# Tuning an antibody against an Acetobacter acyl-CoA synthetase

The target, an Acetobacter acyl-CoA synthetase or possibly one domain of it: MPHLFRTLGLFCATITATPALAQDTPPATSAQMYTGSMAGGQGTLKLVQTGDETFAEVSVVGDTCAGSAEGAAARHGTTWVVTTDPEYNGQSCRITFRMGAHGVIGSEEQNCAPYHNGACAFTHAQLARTAQ

The starting antibody Fv: VH: DVQLQESGPSLVKPSQTLSLTCSVTGDSVEIRYWSWIRKFPGNRLEYMGYVNILDQAYYNPSLKSRISITRDTSKNQYYLDLNSVTTEDTATYYCANLKKGYWGQGTLVTVSA VL: DIVLTQSPATLSVTPGNSVSLSCRASQSVDNRLHWYQQKSHESPRLLIKAANQLESGIPSRFSGSGSGTDFTLSINSVETEDFGMYFCQQTDLFTSTFGGGTKLEIK

This is the structural model for those sequences.
């Protein structure tokens, strides 16, 4: 099987001009943002999908505390799971968001203490979807 | 392959703003943390700050009043602005993603009258 | 601010011998301590993260140990490509600091 693919006899008549910046990396194809509350403050979950990968940022901001974590996001049924790279003791911070019809209706975390301080944590999320 | 490239002036006068650009290829600025680090003469490294995918920036407290880190996802670039520079800001400036281990080659900026 | 003090400032070694580089933090950083190498005319390269996690592609002769305030980078059987600067770095939630570095040079 030396030849991988057959030559197609179909010519594409339409050329879409691509901005020069898009030639360097694939652009993000979609983003979704959820805002509301988490333990200790105002919470945000942003999901960005490029190709088959989804990446997330999780943020919480309180009066005297804060937290921030980023990582790969995976959908499992009615949950989104955000997992950081294994940075501490070979372990990842994992944040599980339970999804309802209108946004995030709960969350839990594992190994996430290095990613927040004070009363802030990524738990107890109640987040509504906001406009993209 | 991921590549980061710093660009900007190599000479800046005291009291002016130092402005640098990091151009990223092979990865998306929109989906990562992006940092600026500088190395002074004498090999001392200083972490300057970073910007996340929410456009929230976090700065070294020693620089907080003078520094701004921003990004432009449509150009796949992020930026450093350092205001009111003095000769003590002379350093090699690096853009980096520290979690992935990506570093630019560095650009020497000299602050001199 | 958390201050990282690296010692010695300069370490001269004959290739084939083993060395240890010290990093001491002014307060506990738990395991949030990372090690970098910077060779002449190169950018820093991450060797060890989280005190003892060897990065992919880094030779197994490198290892890290410690927690809290006292950390060690060890190089078993130093090779000629290992000469250069070594920095420790701590990460706090929103910022970071670097140690002053150790220069590893040929004896």
């Amino acid at each position: 099987m030396p030849h991988l693919f057959r030559t197609l006899g179909l010519f594409c008549a339409t050329i879409t001009a691509t901005p020069a910046l898009a030639q360097d990396t694939p652009p993000a194809t979609s983003a979704q943002m959820y805002t509301g509350s988490m333990a200790g403050g105002q919470g945000t979950l942003k999901l960005v999908q490029t190709g088959d990968e989804t990446f997330a940022e999780v943020s919480v901001v309180g009066d005297t505390c804060a937290g921030s974590a980023e990582g790969a996001a995976a959908r499992h049924g009615t949950t989104w799971v955000v997992t950081t790279d294994p940075e501490y003791n070979g372990q990842s911070c994992r944040i599980t968001f339970r999804m309802g019809a209108h946004g995030v209706i709960g969350s839990e975390e594992q190994n996430c203490a290095p990613y927040h301080n004070g009363a802030c944590a990524f738990t107890h999320a109640q987040l509504a979807r906001t406009a993209q | 392959d991921v590549q980061l490239q710093e660009s900007g002036p190599s000479l800046v006068k005291p009291s002016q703003t130092l402005s640098l650009t990091c151009s990223v290829t092979g990865d998306s600025v929109e989906i990562r943390y992006w940092s600026w680090i500088r190395k002074f003469p004498g090999n001392r490294l200083e972490y300057m700050g970073y910007v996340n995918i929410l456009d929230q920036a976090y700065y070294n407290p020693s620089l907080k009043s003078r520094i701004s880190i921003t990004r432009d996802t449509s150009k796949n670039q992020y930026y450093l602005d350092l205001n009111s520079v003095t000769t003590e800001d002379t350093a090699t400036y690096y853009c980096a993603n520290l979690k992935k281990g990506y570093w630019g080659q560095g650009t020497l900026v000299t602050v001199s009258a | 601010d958390i201050v990282l003090t690296q010692s010695p400032a300069t370490l001269s070694v004959t290739p084939g011998n083993s060395v240890s580089l010290s990093c001491r933090a002014s307060q506990s950083v738990d395991n949030r301590l990372h090690w970098y190498q910077q060779k002449s005319h190169e950018s820093p390269r991450l060797l060890i993260k989280a005190a003892n996690q060897l990065e992919s592609g880094i030779p197994s002769r490198f290892s890290g140990s410690g927690s809290g305030t006292d950390f060690t980078l060890s190089i078993n059987s130093v090779e000629t490509e290992d000469f250069g600067m070594y920095f420790c770095q701590q990460t706090d939630l929103f910022t970071s600091t670097f140690g002053g570095g150790t220069k590893l040079e040929i004896k």

The site centered on strands bearing hydrophobic Val48 and Phe55 alongside charged Lys46, Glu57 and Glu70. The heavy chain (HC) covered this face, while the light chain (LC) reached the loop around Tyr88 and a patch formed by Ala66, Tyr115 and His116. Below, binder residues carry an HC or LC label, and unlabeled residues belong to the target. Numbering is sequential along each chain.

All structures and binding effects described here were computed, not measured. Each variant was built on the best design so far, the incumbent, and compared with it.

1. In silico, the LC N31R/L93D variant's affinity fell far below the starting design's. LC Asn31, in CDR-L1, had rested on Tyr88 and hydrogen-bonded to Asn89, while LC Leu93, in CDR-L3, lay against Tyr115 and His116. The variant could not be docked reliably, so its contacts are unknown. Putting a carboxylate against those rings may have been costly, but the two substitutions were not separated.

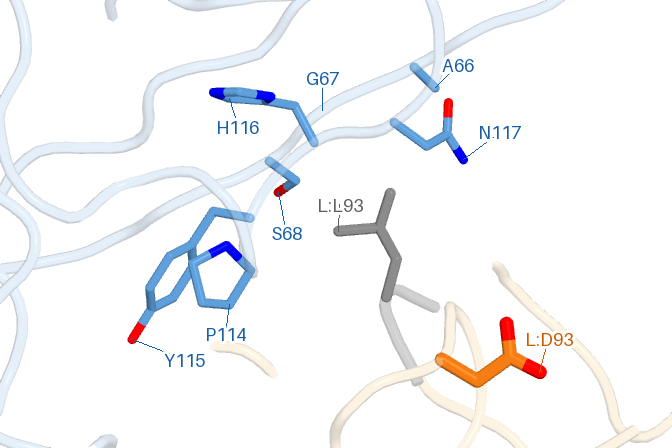
LC L93D, overlaid on the earlier design's pose near Ala66, Tyr115 and His116, with the old side chain gray, the new one orange and target residues blue. The close-ups each come from a single predicted structure, whose polar contacts are dashed; the text counts only contacts that most of the models share.

2. The binder with LC R32P/L93I was a weaker predicted hit than the incumbent. LC Pro32 kept the arginine's contact with Tyr88 and added Glu87, and LC Ile93 still met Tyr115 and His116. Those contacts did not explain the decline. Proline might have strained CDR-L1, or isoleucine's branching might have fitted less well.

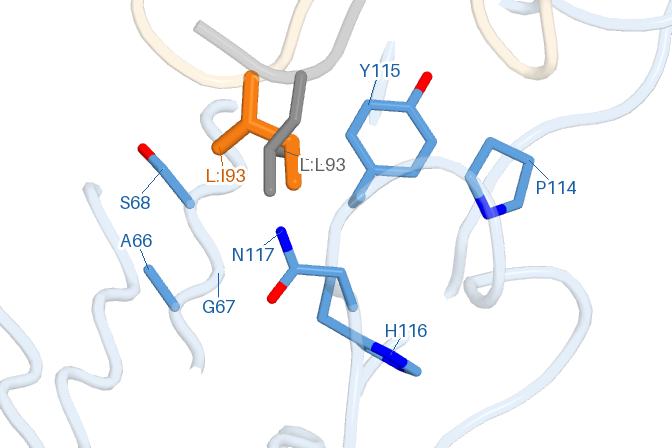
LC L93I beside Ala66, Tyr115 and His116.

3. Adding LC T91M led to a loss of predicted binding. LC Thr91, in CDR-L3, had only grazed Tyr88, and the methionine made no lasting contact with the target. The longer side chain thus gained nothing at the interface and may have crowded the binder's own loops.

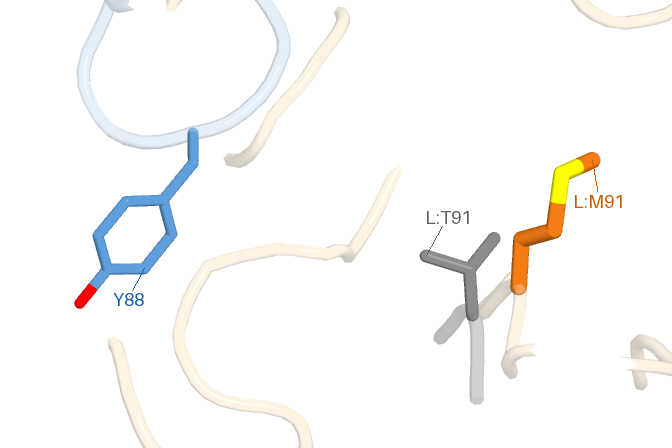
LC T91M near Tyr88.

4. The affinity prediction for HC R32S/I53V was a steep decline from the incumbent. HC Arg32, in CDR-H1, had leaned on Phe55. HC Ile53, in CDR-H2, had contacted Ala56 and Glu57 while its backbone hydrogen-bonded to Lys46. Both substitutions shortened side chains facing the strands, and no dependable pose emerged to show what either had done.

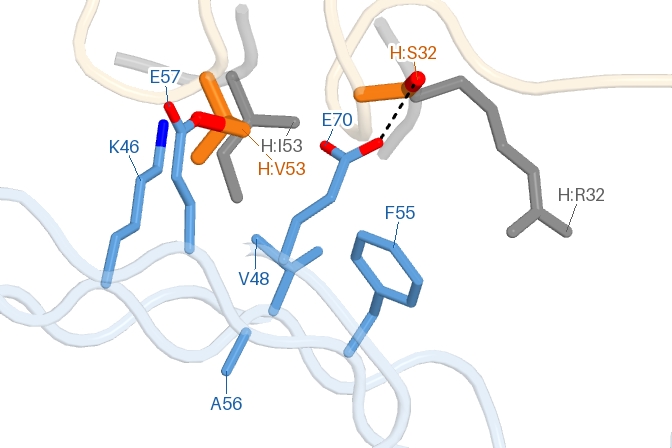
HC R32S/I53V near Lys46, Phe55, Ala56 and Glu57.

5. With HC L54Q in place, modeled binding fell sharply. HC Leu54, in CDR-H2, had nestled against Thr44, Lys46 and Glu57, and the glutamine variant had no convincing pose. Although those target residues are polar, their side chains include nonpolar carbon, which a compact leucine probably covered better than a flexible amide could.

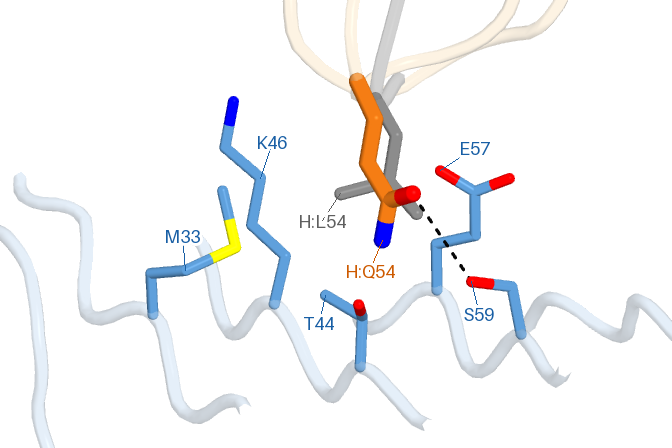
HC L54Q near Thr44, Lys46 and Glu57.

6. The computed affinity of the HC Y33R/LC N31L variant improved over the incumbent's. In CDR-H1, HC Tyr33 had simply rested against Glu70. The arginine kept that contact, formed salt bridges with Glu57 and Glu70, and hydrogen-bonded to Ser68, a reasonable match for an acidic patch. LC Leu31 gave up the asparagine's hydrogen bond and only brushed Tyr88 and Asn89. Neither substitution could be credited alone, and both were carried forward.

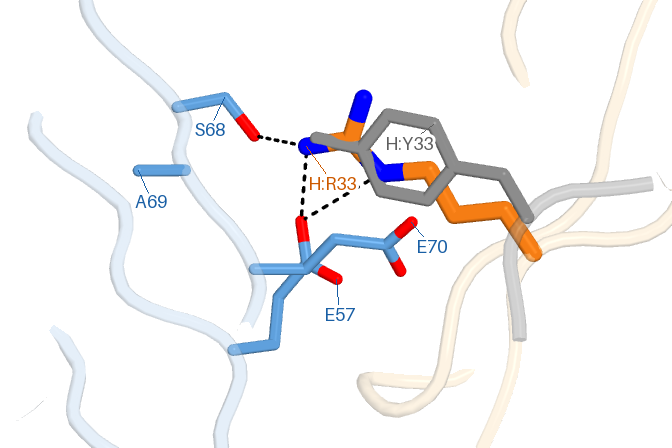
HC Y33R beside Glu57, Ser68 and Glu70.

7. LC L93E made a weaker predicted binder than the new incumbent. There, LC Leu93 lay against Ala66 and Tyr115, whereas the glutamate left both and touched Ser68. A methyl group and an aromatic ring offer a carboxylate little in return for shedding water, so this patch appeared to prefer the leucine.

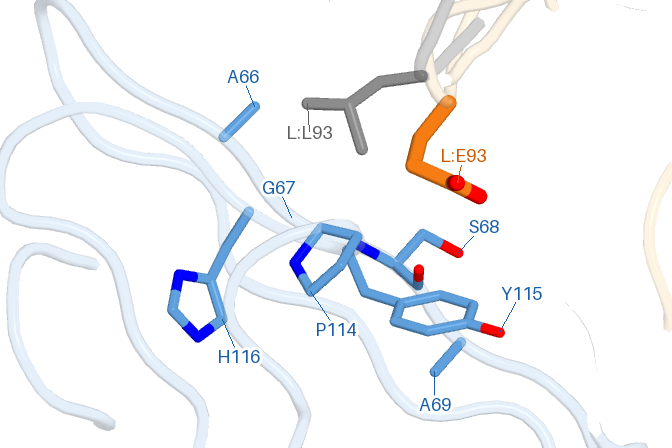
LC L93E near Ala66, Ser68 and Tyr115.

8. Taking on HC L54Y cost the binder heavily in predicted affinity. The tyrosine retained the leucine's contacts with Thr44, Lys46 and Glu57, reached Met33, and hydrogen-bonded to the backbone of Lys46 and Glu57. HC Lys99 also came to rest on Glu70. The richer contacts did not account for the result. Together with the glutamine, it suggested that leucine's particular size and shape mattered here.

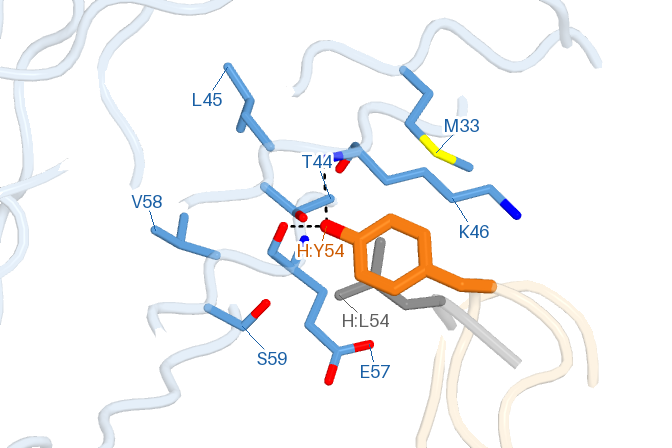
HC L54Y among Met33, Thr44, Lys46 and Glu57.

9. For HC I31E/R33S, the prediction was a large drop in affinity. HC Ile31, in CDR-H1, had covered Val48 and Phe55, but the glutamate held only Val48. HC Ser33 made no stable contact in place of the arginine's salt bridges. The pose shifted, parting HC Glu30 from Val48, HC Asn52 from Glu57 and HC Leu54 from Lys46. A charge on the hydrophobic patch was a plausible cause, though this pair could not establish it.

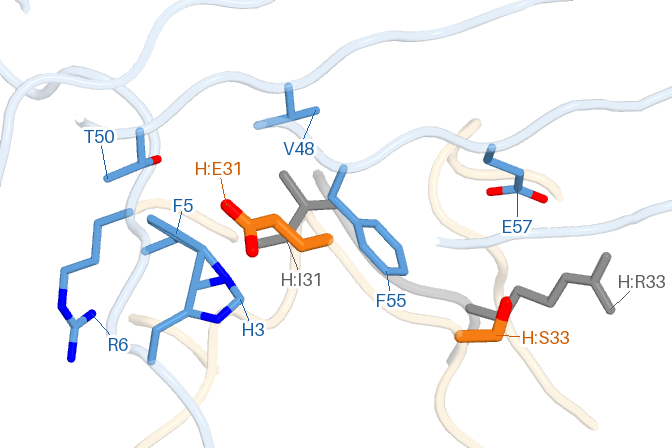
HC I31E/R33S near Val48, Phe55 and Glu57.

10. With HC I53V alone, predicted binding fell a long way. The valine preserved the backbone hydrogen bond to Lys46 and the contact with Glu57. It added a backbone hydrogen bond to Glu57 and packing against Lys46 and Phe55, while HC Lys99 met Glu70. Nothing in those contacts explained the loss, but removing a single carbon was evidently enough, and it may have contributed in variant 4 too.

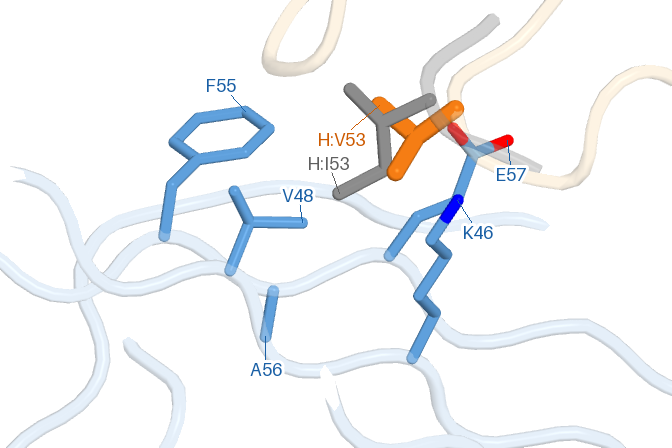
HC I53V beside Lys46, Phe55 and Glu57.

11. In silico, the LC Q53T variant bound better than the incumbent. LC Gln53, in CDR-L2, had skimmed Glu87, Asn89 and Gly90, and the threonine skimmed only Glu87 and Gly90. No new contact accounted for the gain, although a shorter, less flexible side chain may have sat more comfortably at this rim. The substitution was kept.

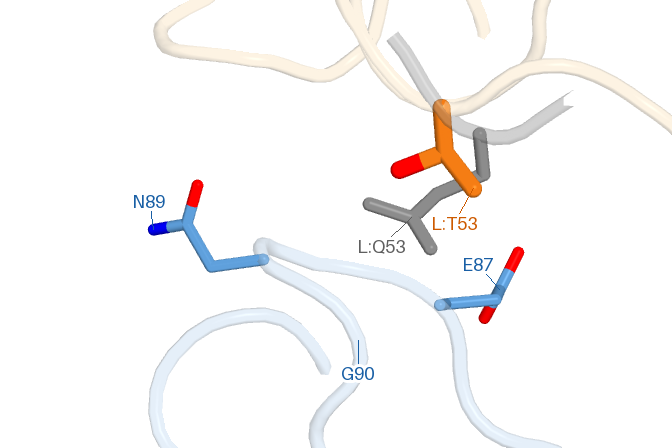
LC Q53T near Glu87, Asn89 and Gly90.

12. The binder with HC N52F/LC A50Y was a much weaker predicted hit. HC Phe52, in CDR-H2, added Glu70 to the asparagine's contact with Glu57. LC Tyr50, in CDR-L2, kept the alanine's packing on Glu87 and Tyr88 and hydrogen-bonded to Glu87. The pose moved, however, bringing HC Ile53 onto Val48 and Phe55 and LC Phe94 onto Ser68. HC Arg33 lost its salt bridge to Glu57 and its packing on Glu70, and HC Ile53 lost its backbone hydrogen bond to Lys46. One or both rings were probably too bulky for the original arrangement.

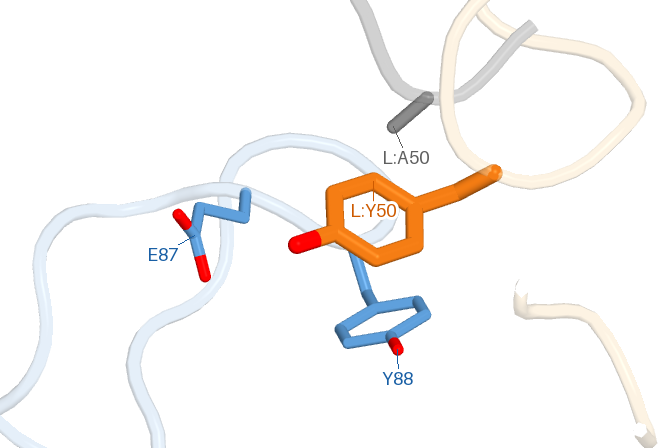
LC A50Y beside Glu87 and Tyr88.

13. Introducing HC R33N/I53V brought a large loss of modeled binding. HC Asn33 gave up the arginine's salt bridges and hydrogen bond, and hardly reached Glu70. HC Val53 kept the backbone hydrogen bond to Lys46 and lay against Lys46 and Glu57. Nearby, HC Leu54 lost Glu57 and HC Lys99 gained Glu70. Since the valine had been so costly alone, the asparagine's share was unclear.

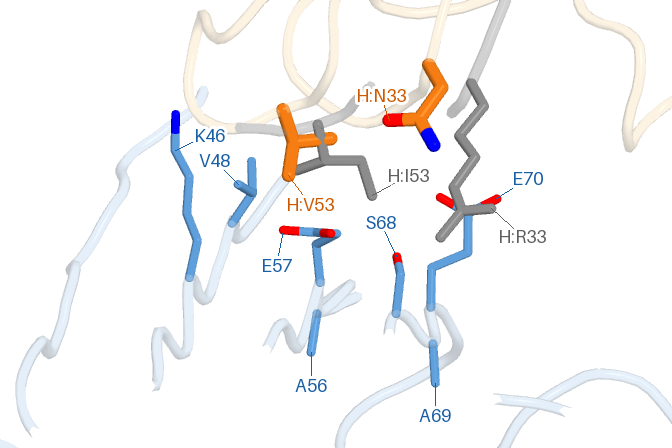
HC R33N/I53V near Lys46, Glu57, Ser68 and Glu70.

14. The affinity forecast for HC I31E/LC R32E was far below the incumbent's. HC Ile31 had covered Val48 and Phe55, LC Arg32 had rested on Tyr88, and the variant gave no trustworthy pose. Both substitutions brought negative charge toward an already acidic site. This was another large decline involving HC I31E, though again with a partner substitution.

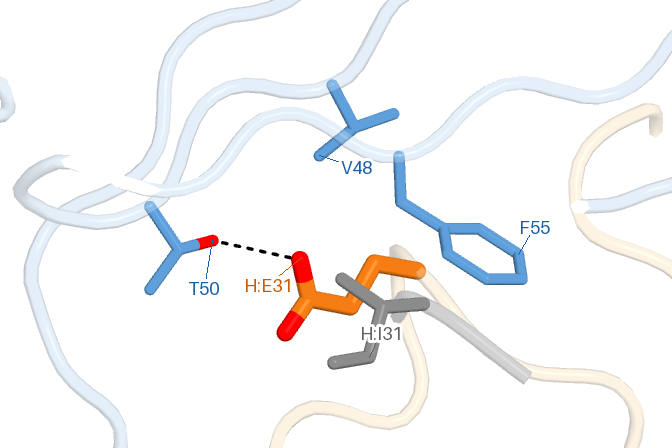
HC I31E near Val48, Thr50 and Phe55.

15. With HC R33S alone, predicted binding rose. The serine surrendered the salt bridges to Glu57 and Glu70 and the hydrogen bond to Ser68, and instead hydrogen-bonded to Glu70 through both backbone and side chain. Exposed salt bridges carry costs in desolvation and lost flexibility, so a short, well-placed donor may have been the better bargain. The result also pointed to HC I31E, or the pairing, as the trouble in variant 9, although that variant lacked LC Q53T. The serine was carried forward.

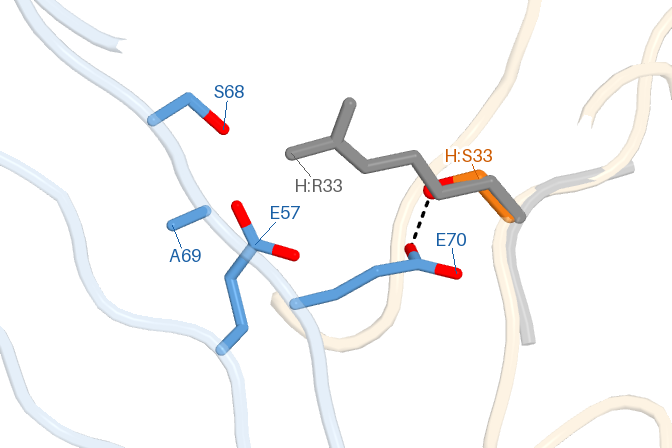
HC R33S near Glu57, Ser68 and Glu70.

16. The computed affinity of the HC I53P variant dropped far below the incumbent's. Proline, which has no backbone NH, lost the isoleucine's hydrogen bond to Lys46 and made only glancing contact with Glu57. The pose shifted, separating HC Glu30 from Val48 and HC Leu54 from Glu57, and breaking the backbone hydrogen bond from HC Ser33 to Glu70. Since valine had kept the Lys46 bond and still fared poorly, both backbone and side-chain shape seemed to matter here.

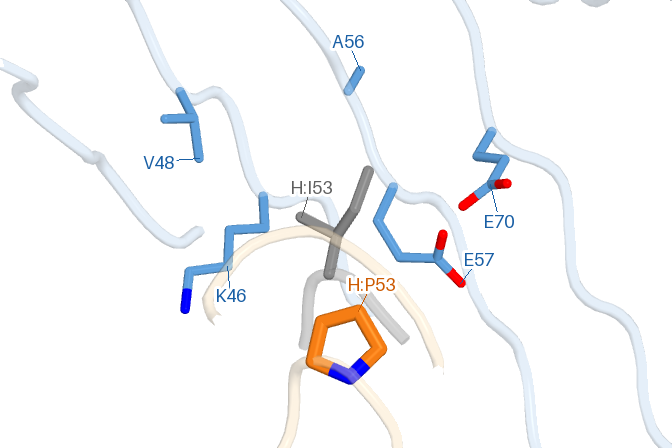
HC I53P near Lys46, Val48, Glu57 and Glu70.

The best design overall was variant 15, which differed from the start by HC Y33S/LC N31L/LC Q53T. It had a confidently modeled interface and far better predicted binding than the starting Fv.

Its sequence: VH: DVQLQESGPSLVKPSQTLSLTCSVTGDSVEIRSWSWIRKFPGNRLEYMGYVNILDQAYYNPSLKSRISITRDTSKNQYYLDLNSVTTEDTATYYCANLKKGYWGQGTLVTVSA VL: DIVLTQSPATLSVTPGNSVSLSCRASQSVDLRLHWYQQKSHESPRLLIKAANTLESGIPSRFSGSGSGTDFTLSINSVETEDFGMYFCQQTDLFTSTFGGGTKLEIK

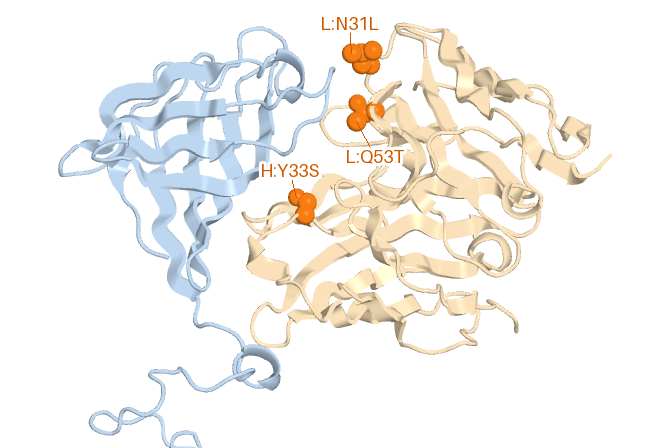
The final complex, with the target pale blue, the binder pale orange and the side chains that differ from the start shown as orange spheres.

On this target, the predictions favored a precise aliphatic fit against the strands: HC Ile31 over Val48 and Phe55, HC Ile53 against Glu57 with its backbone bonded to Lys46, and HC Leu54 across Thr44, Lys46 and Glu57. At HC 33, they favored a small serine hydrogen-bonding to Glu70 over a salt-bridging arginine.

On the light chain, they favored LC Leu93 against Ala66, Tyr115 and His116, a threonine at LC 91, and another at the rim position LC 53. LC Leu31, Arg32 and Ala50 gathered around Tyr88, though none was tested alone. HC Lys99 and Lys100 formed salt bridges with Glu87 and Asp85 in the final model, but were never varied.

The predictions argued against replacing HC Ile53 or Leu54, even with similar residues, and against acidic side chains at LC 93. Less certainly, they disfavored glutamate at HC 31 and aromatic rings at HC 52 and LC 50 together. Extra contacts alone were a poor guide, and the models favored keeping the close fit of CDR-H2 intact while trimming side chains nearby.